# Mutations in a minibinder for a Micrococcales lytic transglycosylase domain-containing protein

Target sequence: MANTPDGARAQARDIMASSYGWGDDQFSCLNSLWTKESNWRVEASNGGSGATGIPQALPGDKMATVAADWQTSARTQIVWGLGYIKGSYGTPCAAWSHSQSLNWY

Starting binder sequence: VPVSPERRERIRRQLLEAIEALEAVRREAPGVDLDSPAAIEAFYDAVGQGVAKELESPAERAEAERLLREIRREREQ

The predicted pose of the binder on its target:
């Protein structure tokens, strides 16, 4: 699987379905959310805050809890980000709604 | 660079607003045990991460962390 934005989207769709039972409606929200955050770029970094990667984790090394390759692996960042969304918001659409309202998630 | 009392109060308000907003979202969340230790940690992690993204400096982020711990202690009494 490629670490490109499209490769990351494909992997996220698979993990959402297999690990969370989330389908196309939730993926549409996740796609909007992570497009806004990083445009799905593994290497994205916010110069002001230091938020990092596809899900814009802050600090970025939180993603190391999933795997050591967190800086370069779309899969590692996605696994972390979906776990964060599940624990904090319940669903990607809840996270997206919150981001639209408060401009952060 | 030190965080002025005025800026500290602004950060406190941001944290309280973030708490209120996330509480409203989580009330609608399906299938989440909001009272579990893991859910409580995730809640404050999200509040802290979100507000930190809006701050301008490491000093402000450190102050936000300190204020959030204080707010959490008060709420959990």
């Amino acid at each position: 699987m490629a670490n490109t934005p499209d490769g990351a989207r494909a992997q996220a769709r698979d993990i959402m379905a297999s690990s969370y039972g989330w389908g196309d409606d939730q993926f549409s929200c996740l796609n909007s959310l992570w497009t806004k955050e990083s445009n799905w770029r593994v290497e994205a970094s916010n110069g002001g805050s230091g938020a990092t990667g596809i899900p814009q984790a802050l600090p970025g090394d939180k993603m190391a809890t999933v795997a050591a390759d967190w800086q370069t692996s779309a899969r590692t960042q996605i696994v972390w980000g979906l776990g964060y969304i599940k624990g904090s918001y319940g669903t990607p659409c809840a996270a997206w709604s919150h981001s639209q309202s408060l401009n952060w998630y | 660079v030190p965080v002025s009392p005025e800026r500290r109060e602004r950060i406190r308000r941001q944290l309280l607003e973030a708490i209120e907003a996330l509480e409203a979202v989580r009330r609608e969340a399906p299938g989440v045990d909001l009272d579990s230790p893991a859910a409580i940690e995730a809640f404050y992690d999200a509040v802290g991460q979100g507000v930190a993204k809006e701050l301008e400096s490491p000093a402000e982020r450190a102050e936000a962390e300190r204020l959030l711990r204080e707010i959490r202690r008060e709420r959990e009494q």

All structures and binding effects described here were predicted by computation, and none was measured.

## 1. L22V

In helix 1 of the binder, L22 rested against target Y89. The L22V mutant was a better predicted binder and became the template. V22 kept Y89 and also met target W104, although binder P30 lost contact with target T91. The shorter hydrophobic side chain may have fitted more comfortably between the two aromatic rings.

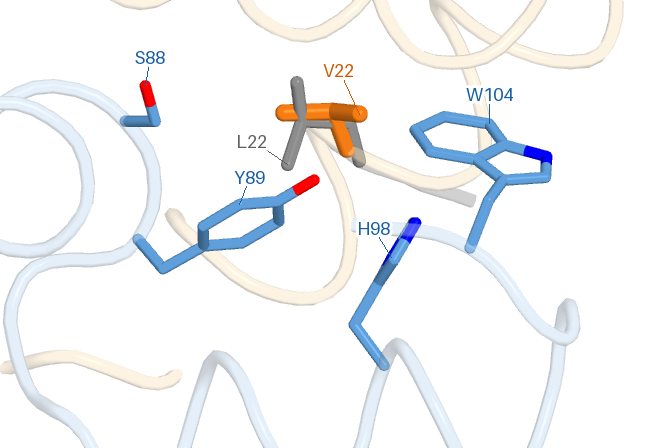
L22V near target Y89 and W104, with the old side chain gray, the new one orange and target residues blue. Only one of the repeated predictions is pictured each time, with dashes for its possible hydrogen bonds; the discussion ignores those that don't recur across predictions.

## 2. V32K

V32K altered a binder loop residue that grazed target K86 and G90. It was expected to reduce affinity and was not kept. K32 made no persistent contact, perhaps because its positive charge was unwelcome near target K86.

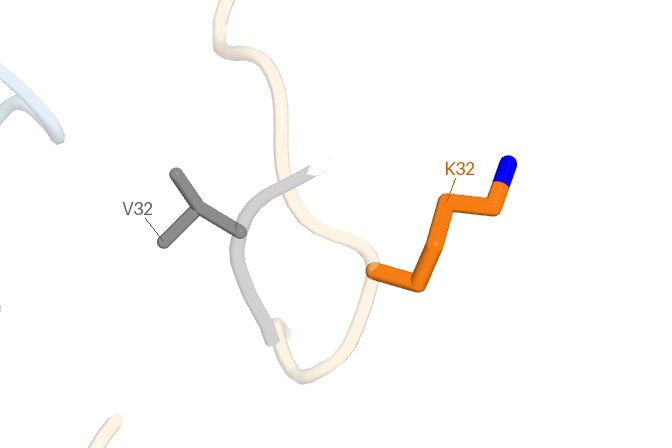
V32K, with the old binder superimposed on the new pose and no target residue close enough to draw.

## 3. R26Y

Binder R26, in helix 1, hydrogen-bonded to the backbone of target G87 and S88 and lay against S88. R26Y gave a much poorer predicted binder that could not be placed reliably on the target. Tyrosine probably could not replace arginine's flexible reach and multiple hydrogen-bond donors.

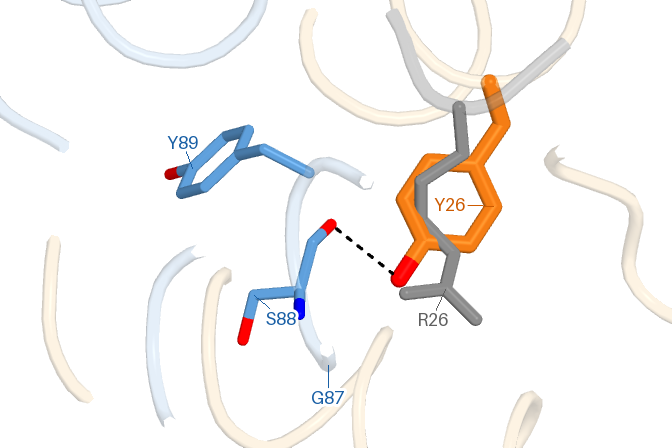
R26Y beside target G87, S88 and Y89.

## 4. Q49E and G50W

Both mutations lay in binder helix 2. Q49 contacted target A57, L58 and Y84 and hydrogen-bonded to K62 and the L58 backbone, while G50 brushed target W104. The pair was expected to reduce affinity sharply, and the binding mode became uncertain. Glutamate lacks glutamine's side-chain donor and tryptophan needs far more room than glycine, so either could have been responsible.

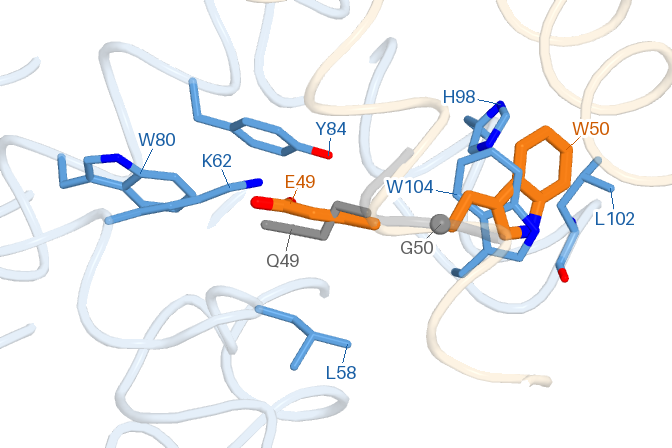
Q49E and G50W, overlaid on the earlier pose, near target L58, K62, Y84 and W104.

## 5. A18D

A18D replaced a helix 1 alanine of the binder that sat against target W104. The result was a far poorer predicted binder with no dependable placement. A carboxylate pressed against the indole ring would probably lose water without gaining a charged partner.

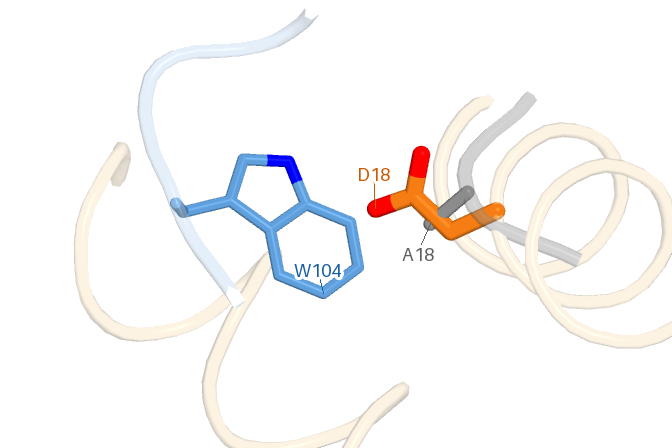
A18D next to target W104.

## 6. Q49H and G50Y

Q49H and G50Y revisited the binder glutamine that bonded to target L58 and K62 and the glycine near target W104. Predicted affinity fell steeply, and no convincing complex emerged. As in trial 4, altered hydrogen bonding at 49 could not be separated from added bulk at 50.

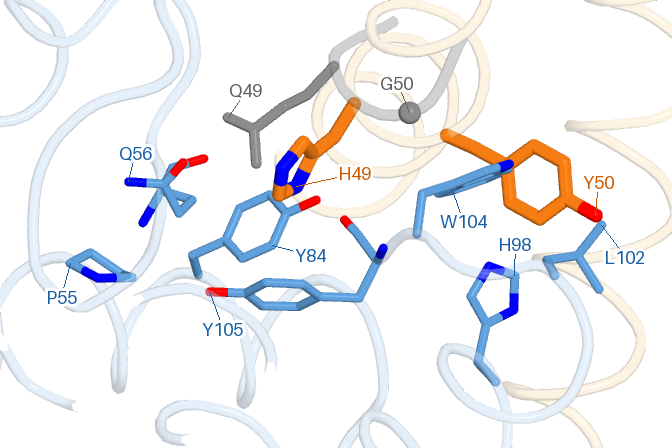
Q49H and G50Y, overlaid on the earlier pose, near target Q56, Y84 and W104.

## 7. V22G

The template's V22 touched target Y89 and W104. V22G was expected to reduce affinity greatly and left the binder's position unresolved. Glycine removed the hydrophobic side chain and may also have destabilized helix 1.

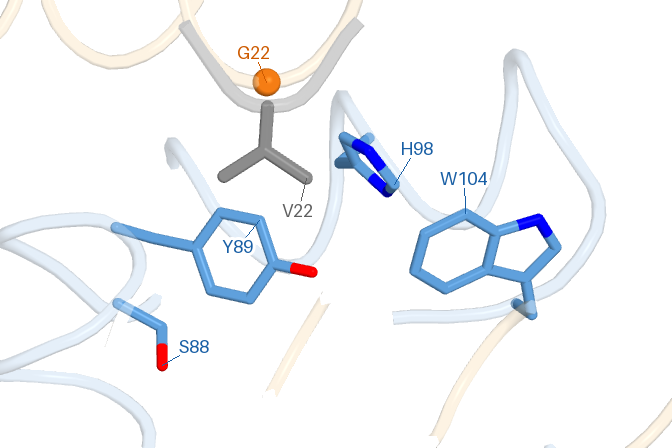
V22G near target Y89, H98 and W104.

## 8. R61Y

In binder helix 3, R61 hydrogen-bonded to the backbone of target G48 and contacted S49. R61Y made a much poorer predicted binder. Y61 only skimmed this loop, suggesting that tyrosine was a poor match for it.

The interface also shifted. Binder D45 gained a salt bridge with target K62, but binder A21 lost target L102, and binder R26 lost its hydrogen bond to target S88.

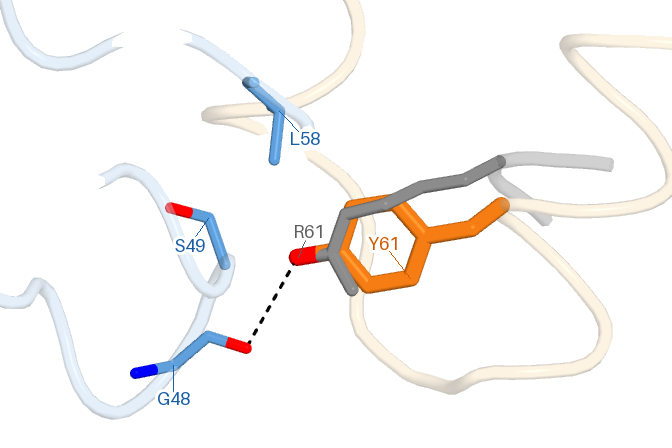
R61Y beside target G48, S49 and L58.

## 9. E54H

Binder E54, in helix 2, lay against target W104. Replacing it with histidine gave a poorer predicted binder. H54 still touched W104, but binder R61 lost target G48 and S49. The rigid ring may have nudged the binder's position, although the local contacts offered no clear explanation.

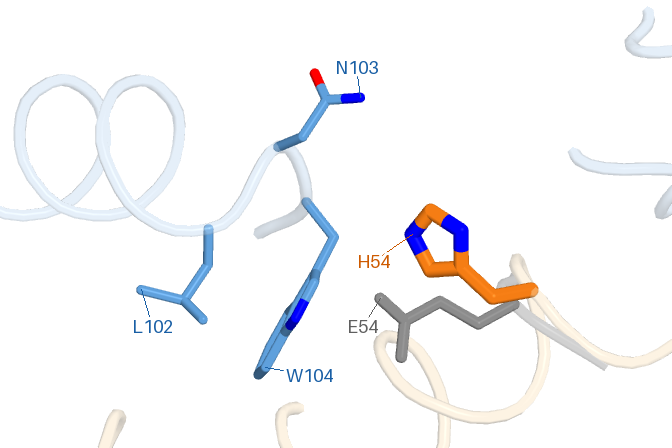
E54H near target L102, N103 and W104.

## 10. K53P

K53, in binder helix 2, formed a salt bridge with target E37, hydrogen-bonded to the Q56 backbone and touched L58. A large loss of affinity was expected for K53P, which had no reliable docked position. Proline removed the charged amine and probably distorted the helix as well.

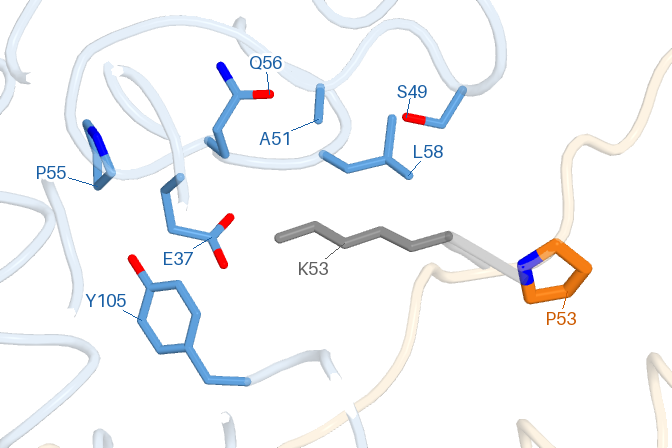
K53P, overlaid on the earlier pose, near target E37, Q56 and L58.

## 11. E54Q

E54Q again changed the binder glutamate against target W104. It was expected to enhance affinity and was adopted as the template. Q54 touched W104 only lightly, and binder Q49 no longer packed against target L58, so added contact did not explain the gain. Removing a charge beside the indole may have helped, provided the side chain stayed flexible, since the largely neutral histidine had brought no benefit.

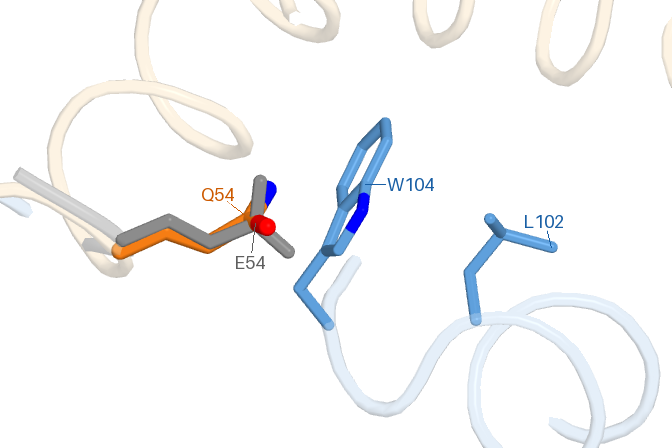
E54Q near target L102 and W104.

## 12. V32L and L34R

In the binder loop, V32 now rested on target G90, while L34 had no lasting target contact. The V32L and L34R double mutant was a better predicted binder, and both mutations entered the template.

L32 still met G90 and R34 found no steady partner, while binder G31 lost a backbone hydrogen bond to target K86 and binder A46 lost target Y89. The contacts did not account for the improvement, and neither mutation could be credited alone.

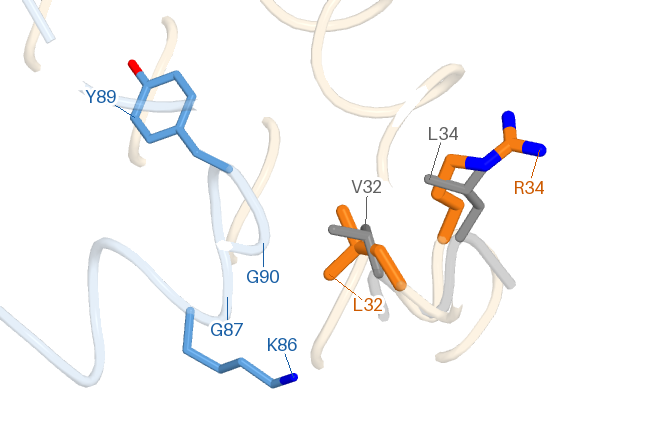
V32L and L34R near target K86, G87, Y89 and G90.

## 13. D45Q and A52Y

D45Q and A52Y changed two residues of binder helix 2 that made marginal contact with target K62 and L58, respectively. Together they were expected to reduce affinity substantially.

Q45 hydrogen-bonded to the target L58 backbone and touched K62, W80 and Y84, whereas Y52 stayed peripheral. Binder Q49 lost its bond to K62, and binder A21 and L32 lost target L102 and G90. Q45 may have competed with Q49, but a cost from Y52 could not be excluded.

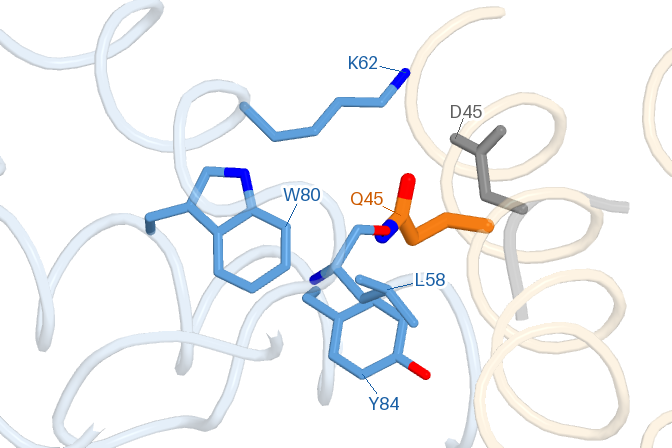
D45Q among target L58, K62, W80 and Y84.

## 14. L32M

The binder's loop residue L32 contacted target G90. L32M left predicted affinity essentially unchanged, and the template kept leucine. M32 reached target S88 and Y89 as well as G90, but the wider contact brought no evident benefit, possibly because it restrained a more flexible side chain.

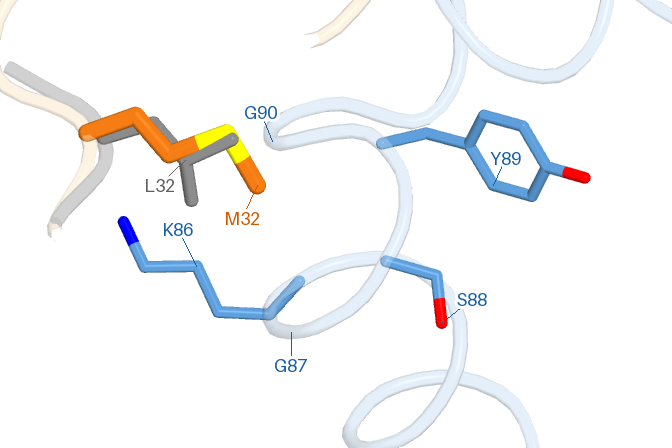
L32M near target S88, Y89 and G90.

## 15. V22I and A46Q

Binder V22, in helix 1, touched target W104, and A46, in helix 2, touched target Y84. Combining V22I with A46Q produced a far poorer predicted binder whose placement was uncertain. Both mutations added bulk against aromatic residues, and either may have crowded the interface.

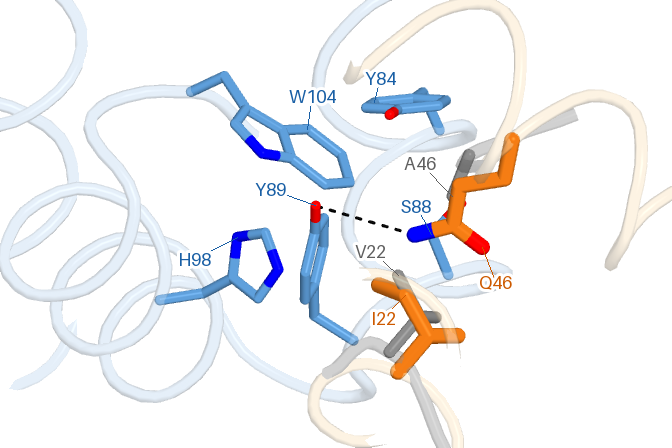
A46Q and V22I near target Y84, Y89 and W104.

## 16. A46L

A46L alone replaced the binder alanine against target Y84. It was expected to reduce affinity markedly and was rejected. L46 contacted target Y84, S88, Y89 and W104, and binder Q54 and R61 gained hydrogen bonds. However, binder V25, L32 and A42 lost target H98, G90 and G87, respectively. Leucine may have wedged the surfaces into a less favorable arrangement, consistent with the result for the A46Q-containing mutant.

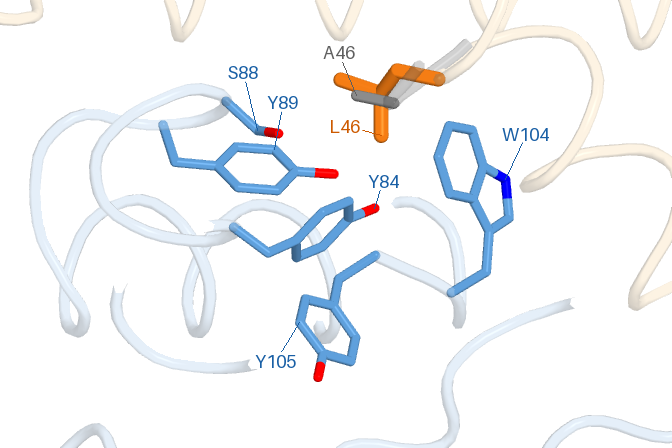
A46L among target Y84, S88, Y89 and W104.

## Final design and target preferences

The best design was the template from trial 12, carrying L22V, V32L, L34R and E54Q. It was a far better predicted binder than the starting design, and its interface was modelled with confidence.

Final binder sequence: VPVSPERRERIRRQLLEAIEAVEAVRREAPGLDRDSPAAIEAFYDAVGQGVAKQLESPAERAEAERLLREIRREREQ

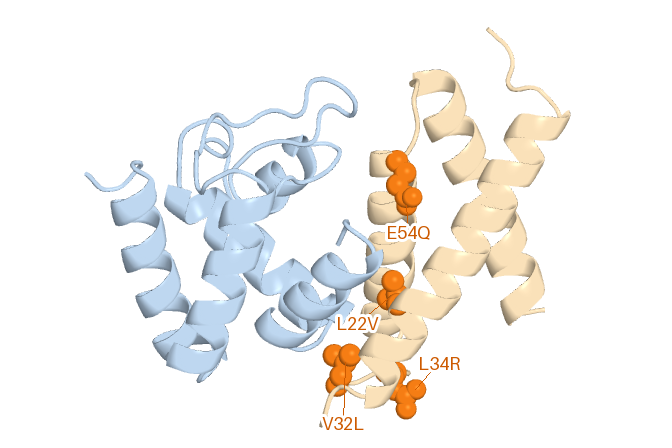
The final complex, with the target pale blue, the binder pale orange and side chains that differ from the start as orange spheres.

The predictions favored compact nonpolar side chains against the target's aromatic surface. Binder A18 and V22 met target W104, and binder A46 met target Y84. Valine was preferred to leucine or glycine at 22, and alanine to leucine at 46. Binder A21, V25 and A42, which were never mutated, extended this surface to target L102, Y89, A94, H98 and G87.

Polar anchors completed the modelled interface. The predictions favored keeping binder R26 for the target G87 and S88 backbone, and binder K53 for target E37 and Q56. Binder Q49 bonded to target L58, K62 and Y84, although it was only ever mutated together with G50. At the edges, glutamine was preferred at binder position 54, and leucine or methionine served equally at 32.

The predictions disfavored acidic residues beside target W104, lysine at binder position 32, proline at 53, histidine at 54 and tyrosine at 26 or 61, even though R61 had no steady contact in the final complex. Both pairs that placed an aromatic residue at 50 also fared poorly. Overall, they favored a close fit that preserved the polar anchors over larger side chains that merely touched more of the target.